# Side-chain changes in a minibinder against a Spirosoma LuxR-family regulator

The target is a LuxR-family transcriptional regulator from Spirosoma.

Target sequence: MMQLPARLPVDGQYMTPRESEIVWLYAQGLSATQIAERLNVSSKTINRHCENIRARFGLRGYHALLQFALKIRPELEKWVNSPIKMGKLAY

Starting binder sequence: MKPKYEIEVEQLGENYYEIVLVMENVSEEIVEEIKSRLKAPEYQPLEADPYPVKFGDVLGISVELFSKKNVEIMEKIVKEIVKEVLQ

Backbone model:
Amino acid sequence: MMQLPARLPVDGQYMTPRESEIVWLYAQGLSATQIAERLNVSSKTINRHCENIRARFGLRGYHALLQFALKIRPELEKWVNSPIKMGKLAY
Amino acid sequence: MKPKYEIEVEQLGENYYEIVLVMENVSEEIVEEIKSRLKAPEYQPLEADPYPVKFGDVLGISVELFSKKNVEIMEKIVKEIVKEVLQ
């Protein structure tokens, strides 16, 4: 059976490693445009991810995604620094 | 040791899909080669978001996509590229 990539559990749901990376960068103060540049993807791709994150966690309002990112920042810090590679990118 | 791979497709939500390519006995250079091919300009209309993943000693690529039609197309592309690169 294939072993799936690590996902970050949040509020009884999960985020993919890419979603976790995007939310982490929002918590660092980057705009969607800056995140797209950082990850070498289009801004449309970032917006798609954000739409999915908002829908999954019921986030409504202009600042809700940033508020969410700041709320879960301790879990994101554990994910980023995990020695077991729980979704860290292996570039 | 011979490279091995598996591909799995999962729906993550409405209009949200993931193709996961998992490979054993491959180098990080191989992973980057496959990712580079997946980002070729001719595939940009599919709006695929490939990124490398690492899970213990297993390397892979996750490709996130936002429509079922594009997933079906991208899955075929992933299979073709993997077979070419891992031959």

Nothing was measured in the laboratory; all structures and effects on binding are computed predictions.

## Round 1

Changing binder Leu12 to Phe, Glu18 to Asp, Glu28 to Ala and Tyr51 to Ile sharply decreased predicted affinity, leaving no reliable binding pose. Glu18 had formed a salt bridge with target Arg7, while Tyr51 had rested on target Pro17 and Arg18, hydrogen-bonding to the latter's backbone. Shorter side chains may have fallen short of these partners.

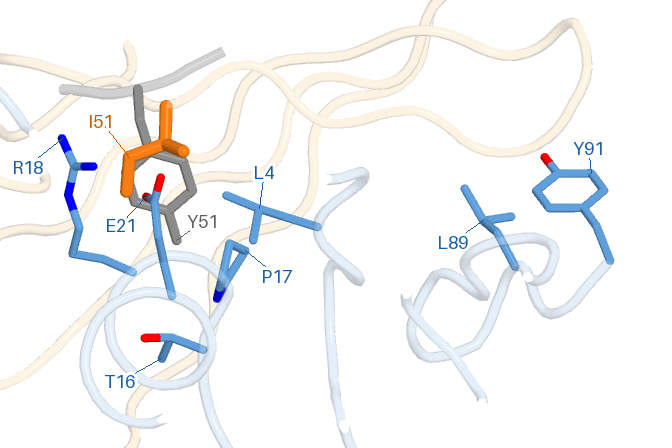
Binder Tyr51 to Ile near target Pro17 and Arg18, with the old side chain gray, the new one orange and target residues blue. Each close-up shows one of several predicted models, with close polar atoms joined by dashes; the discussion ignores those that don't recur across predictions.

## Round 2

Glu64 to Arg was predicted to destabilize the complex severely. Glu64, on the binder's fourth strand, had hydrogen-bonded to target Thr16 and touched His49. The variant could not be placed confidently, perhaps because a long, positive side chain fitted poorly near target Arg18.

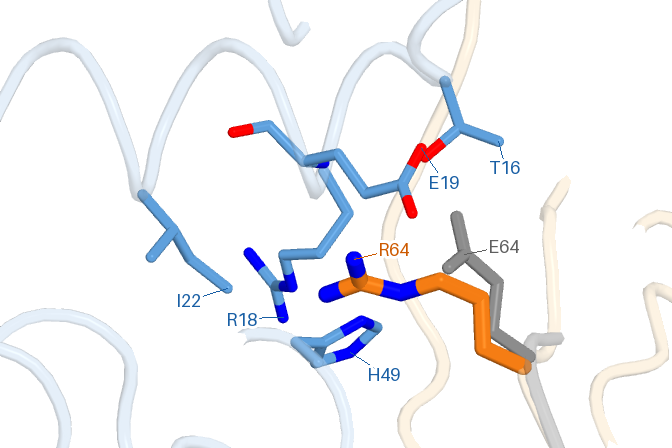
Binder Glu64 to Arg, overlaid on the earlier pose, near target Thr16, Arg18 and His49.

## Round 3

With Glu8 to Lys, Leu12 to Ile, Glu32 to Arg and Phe66 to Tyr, the design ranked far lower. Glu8 had lain against target Met2, and Phe66 against target Arg48 and His49. No dependable pose emerged to show whether the charge reversals, the added hydroxyl or the isoleucine mattered.

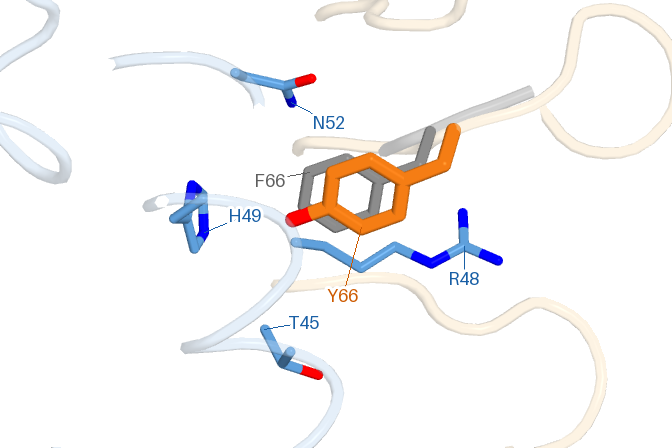
Binder Phe66 to Tyr near target Arg48 and His49.

## Round 4

The modelled interaction became much weaker after Glu28 to Asp, Lys35 to Asn, Glu47 to Met and Glu64 to Phe, and its geometry was uncertain. Neither helix position, 28 or 35, had held a steady contact. Likelier causes were that methionine could not replace Glu47's salt bridges to target Lys44 and Arg48, nor phenylalanine the hydrogen bond to target Thr16.

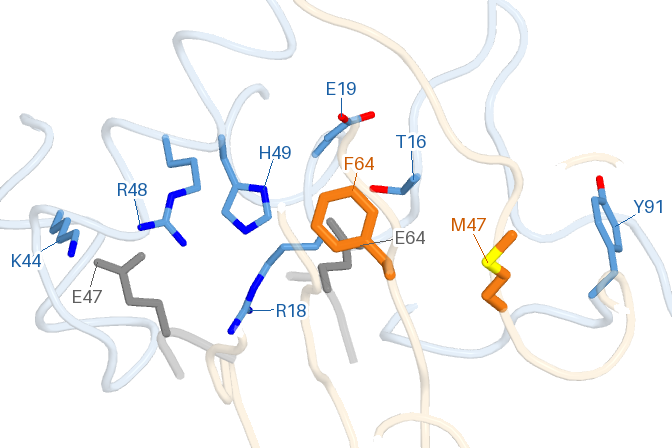
Binder Glu64 to Phe and Glu47 to Met near target Thr16, Lys44 and Arg48.

## Round 5

Together, Glu6 to Ala, Glu8 to Val, Glu18 to Gln and Val53 to Phe decreased predicted affinity. All four had engaged the target's N-terminal loop: Glu6 and Glu8 at Met2, Glu18 at Arg7, and Val53 at Pro5. Lost polar contacts or crowding at the proline could have been responsible, but no trustworthy pose was obtained.

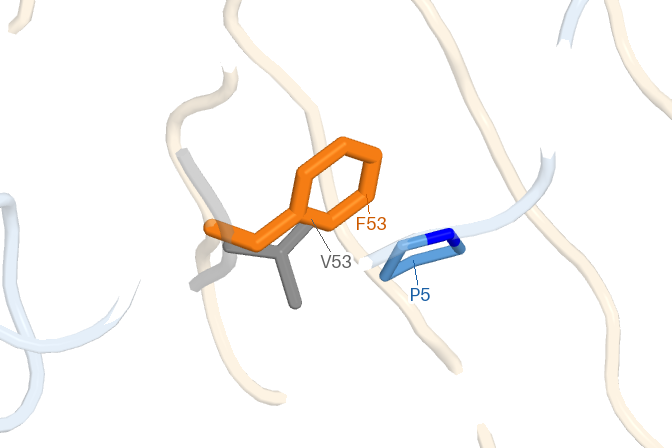
Binder Val53 to Phe beside target Pro5.

## Round 6

Lys54 to Ala was predicted to stabilize the complex and was carried into the working design. This third-strand lysine had touched target Ala90, whereas alanine made no lasting contact. The contacts did not explain the gain, though removing a positive charge near target Lys88 may have helped.

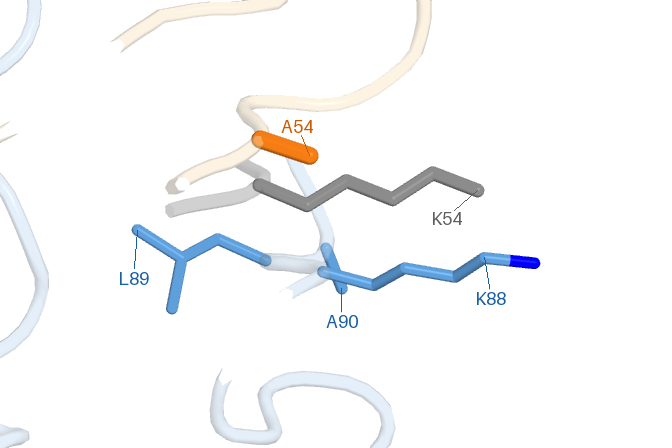
Binder Lys54 to Ala near target Lys88, Leu89 and Ala90.

## Round 7

Val53 to Ala ranked lower than the working design. Valine had packed against target Pro5, which alanine only grazed. The binder shifted: Val20 lost target Pro5, Glu6 and Val22 lost their packing on target Met2, and Lys39 approached the like-charged target Arg18. Valine's two methyl groups apparently helped seat the target's N-terminal loop.

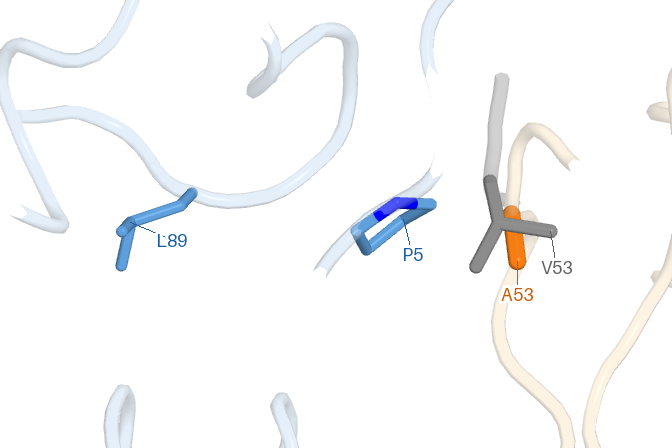
Binder Val53 to Ala near target Pro5 and Leu89.

## Round 8

Val22 to Tyr, Glu28 to Thr, Asp49 to Ile and Phe55 to Val were predicted to be very harmful, giving no credible pose. Asp49 had paired with target Arg18 and hydrogen-bonded to His49, and Glu28 had by then paired with target Lys88; neither replacement carried a charge. Val22 and Phe55, both against the target's N-terminal loop, also changed size.

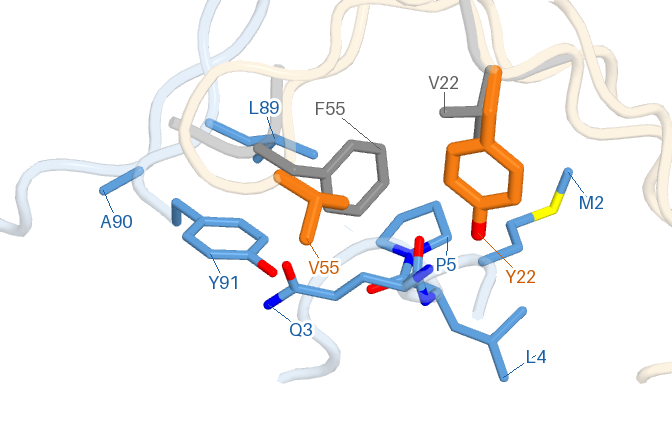
Binder Phe55 to Val and Val22 to Tyr, overlaid on the earlier pose, near target Met2 through Pro5.

## Round 9

Predicted affinity fell steeply with Tyr16 to Glu, Glu47 to Ala, Phe55 to Tyr and Phe66 to Leu, and the binder's placement became unreliable. Tyr16 had hydrogen-bonded to target Glu19, which a glutamate would probably repel. Alanine also removed the charge facing target Lys44 and Arg48, although neither effect was isolated.

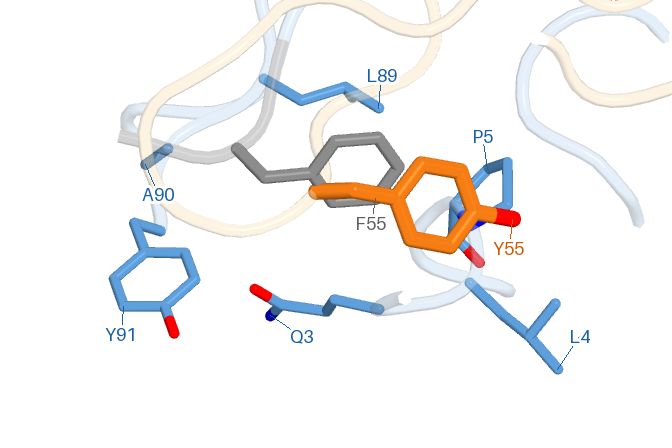
Binder Phe55 to Tyr, overlaid on the earlier pose, near target Gln3, Leu4 and Pro5.

## Round 10

On its own, Phe66 to Asp greatly weakened the modelled interaction, leaving no convincing pose. This loop phenylalanine had lain against target Arg48 and His49. A negative charge might seem suited to an arginine neighbour, but the site evidently depended more on the ring's broad packing surface.

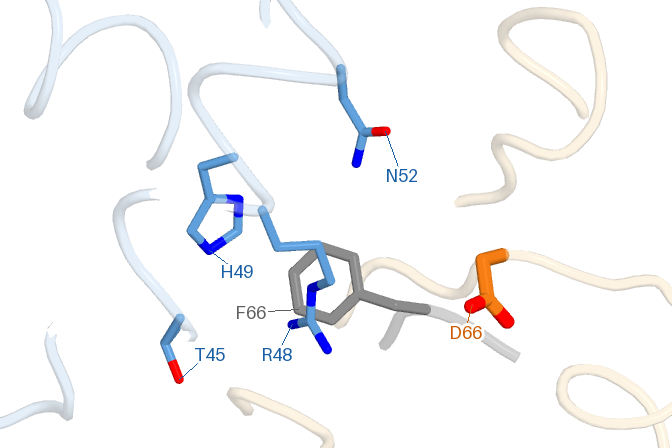
Binder Phe66 to Asp near target Arg48 and His49.

## Round 11

Val22 to Gln, Asp49 to Gln, Val53 to Thr and Phe55 to Met ranked far lower, without a settled pose. The valines had touched target Met2 and Pro5, respectively, and polar replacements plausibly suited those nonpolar partners less well. Glutamine at 49 also gave up the charge that had paired with target Arg18.

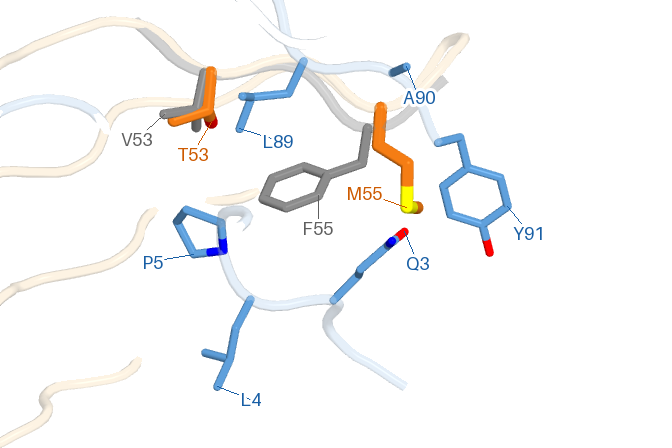
Binder Phe55 to Met and Val53 to Thr, overlaid on the earlier pose, near target Gln3, Leu4 and Pro5.

## Round 12

The pair Tyr51 to Phe and Glu64 to Gln was predicted to destabilize the complex strongly. Tyr51 had contacted target Pro17, Arg18 and Met86, and Glu64 had bonded to target Thr16. Both changes were conservative, yet no firm pose remained. The missing hydroxyl, the altered hydrogen bonding at 64, or both could have contributed.

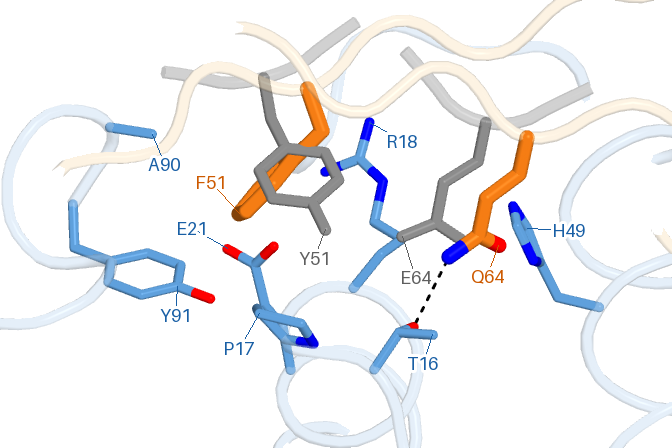
Binder Tyr51 to Phe and Glu64 to Gln near target Thr16, Pro17 and Arg18.

## Round 13

Glu14 to Lys and Phe55 to Gln increased predicted affinity, and both entered the working design. Loop position 14 only brushed target Asn52, before and after. Position 55 moved from target Gln3, Leu4 and Pro5 to target Ile84. An aromatic ring was therefore dispensable there, but the contacts did not reveal which change helped.

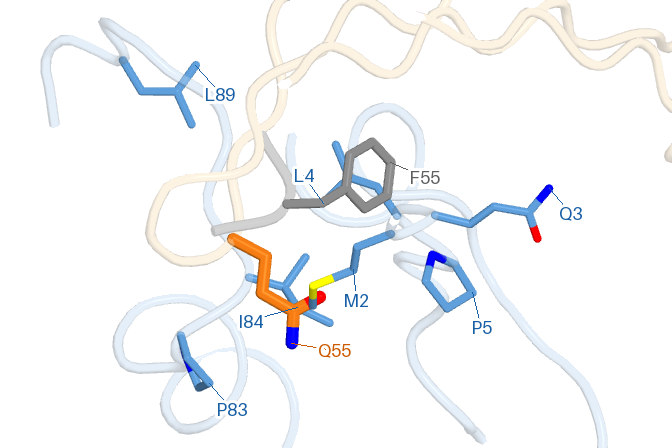
Binder Phe55 to Gln near target Gln3, Leu4, Pro5 and Ile84.

## Round 14

Pro52 to Ile was predicted to be highly harmful. Proline had only skimmed target Met86, and isoleucine found no steady partner. The binder moved, bringing Val53 onto target Ile84 and Glu64 near the like-charged target Glu19, while Lys39 lost its hydrogen bond to target Asn40 and Tyr51 left target Met86. Proline may have served mainly to shape the third strand.

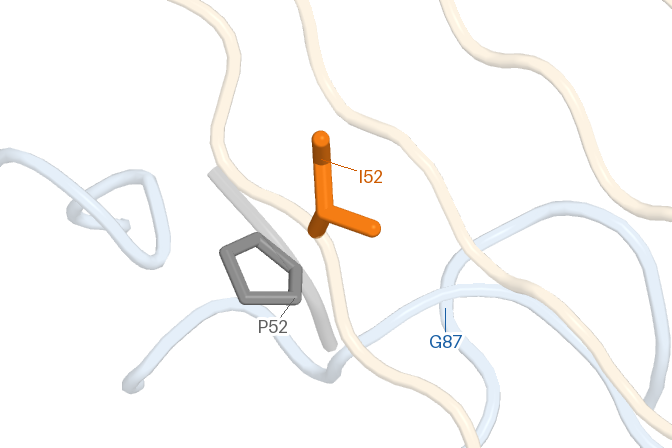
Binder Pro52 to Ile near target Gly87.

## Round 15

Glu8 to His, Glu28 to Asp, Asp49 to Gly and Glu64 to Leu made the modelled interaction far weaker, with no well-defined pose. Positions 8 and 28 had no persistent contacts at this stage. Suspicion thus fell on the other two, which removed side-chain bonds to target Arg18, His49 and Thr16.

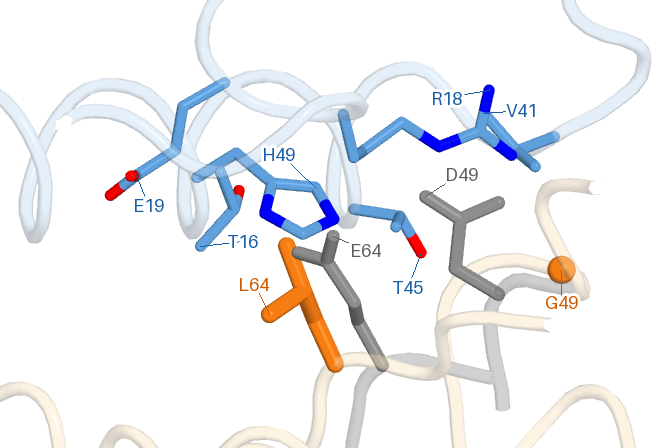
Binder Glu64 to Leu and Asp49 to Gly near target Thr16, Arg18 and His49.

## Round 16

Glu8 to Phe, Val22 to Leu, Glu32 to Lys and Glu64 to His ranked higher, and all four joined the working design. Phe8 reached target Met1 and Leu4, where glutamate had made no steady contact. Leu22 kept target Met2 and added Leu4 and Pro5, while position 32 remained uninvolved. His64 retained the hydrogen bond to target Thr16 and the packing on His49, and added contact with Arg18, which Asp49 no longer packed against.

Hydrogen bonds also appeared from binder Glu6 to the target Met2 backbone, from the Leu12 backbone to target Arg56, and from Tyr16 to target His49. Fuller nonpolar coverage of the target's N-terminus was a plausible benefit, though no change was tested alone.

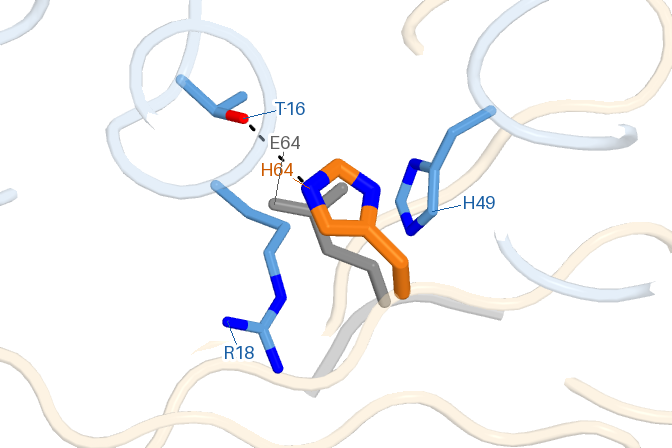
Binder Glu64 to His near target Thr16, Arg18 and His49.

## Round 17

Lys35 to Met and Glu80 to Lys left predicted affinity essentially unchanged and were not kept. Neither helix position had engaged the target steadily, and afterwards only Met35 did so, faintly, at target Tyr91. Binder Leu12 and Tyr16 lost contact with target Arg56, and Lys39 its bond to target Asn40, at no apparent net cost.

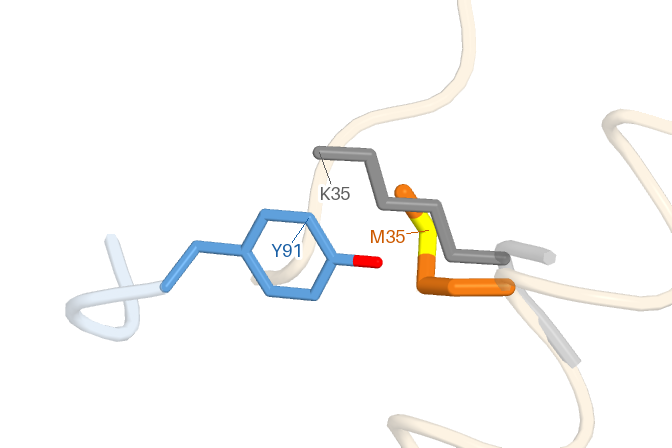
Binder Lys35 to Met near target Tyr91.

## Round 18

Phe8 to Tyr, Glu18 to Gln, Met23 to Gly and Phe66 to Tyr were predicted to destabilize the complex markedly. Tyr8 gained a hydrogen bond to the target Gln3 backbone but left Met1, and Tyr66 bonded to target His49 but left Thr45. Gln18 lost the salt bridge to target Arg7, and binder contacts with target Arg56 disappeared. Glycine, replacing a methionine that had scarcely met the target, may have loosened the second strand. The new hydrogen bonds evidently did not compensate.

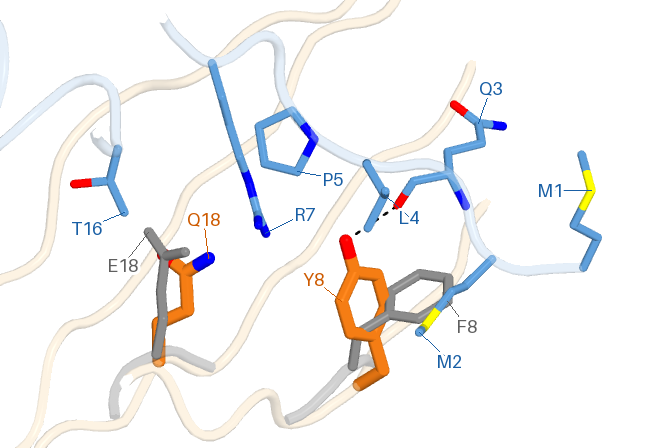
Binder Phe8 to Tyr and Glu18 to Gln near target Met1, Gln3, Leu4 and Arg7.

## The final design and what the target favored

The design from round 16 was the best overall, ranking far above the start with a confidently predicted interface. It carried Glu8 to Phe, Glu14 to Lys, Val22 to Leu, Glu32 to Lys, Lys54 to Ala, Phe55 to Gln and Glu64 to His.

Final binder sequence: MKPKYEIFVEQLGKNYYEIVLLMENVSEEIVKEIKSRLKAPEYQPLEADPYPVAQGDVLGISVHLFSKKNVEIMEKIVKEIVKEVLQ

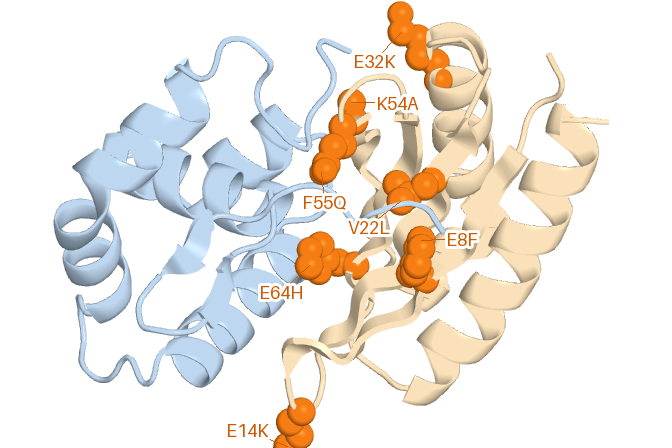
The final complex, with the target pale blue, the binder pale orange and side chains differing from the start as orange spheres.

The predictions favored nonpolar binder residues over the target's N-terminal loop, from Met1 to Pro5: Phe8, Val20, Leu22 and Val53. Beside them, Gln55 finally lay on target Pro5 and hydrogen-bonded to the Ala6 backbone. Acidic residues met the target's positive charges, with Glu10 and Glu18 at Arg7, Glu47 at Lys44 and Arg48, and Asp49 at Arg18. Rings covered the target's helices: Tyr16 at Glu19 and His49, Tyr51 at Pro17 and Arg18, and Phe66 at Thr45, Arg48 and His49. Position 64 accommodated histidine or glutamate, each hydrogen-bonding to target Thr16.

Single changes favored alanine over lysine at binder position 54 and argued against arginine at 64, aspartate at 66, alanine at 53 and isoleucine in place of Pro52. The predictions also disfavored removing the acids at 18, 47 and 49, though that evidence came only from combined changes.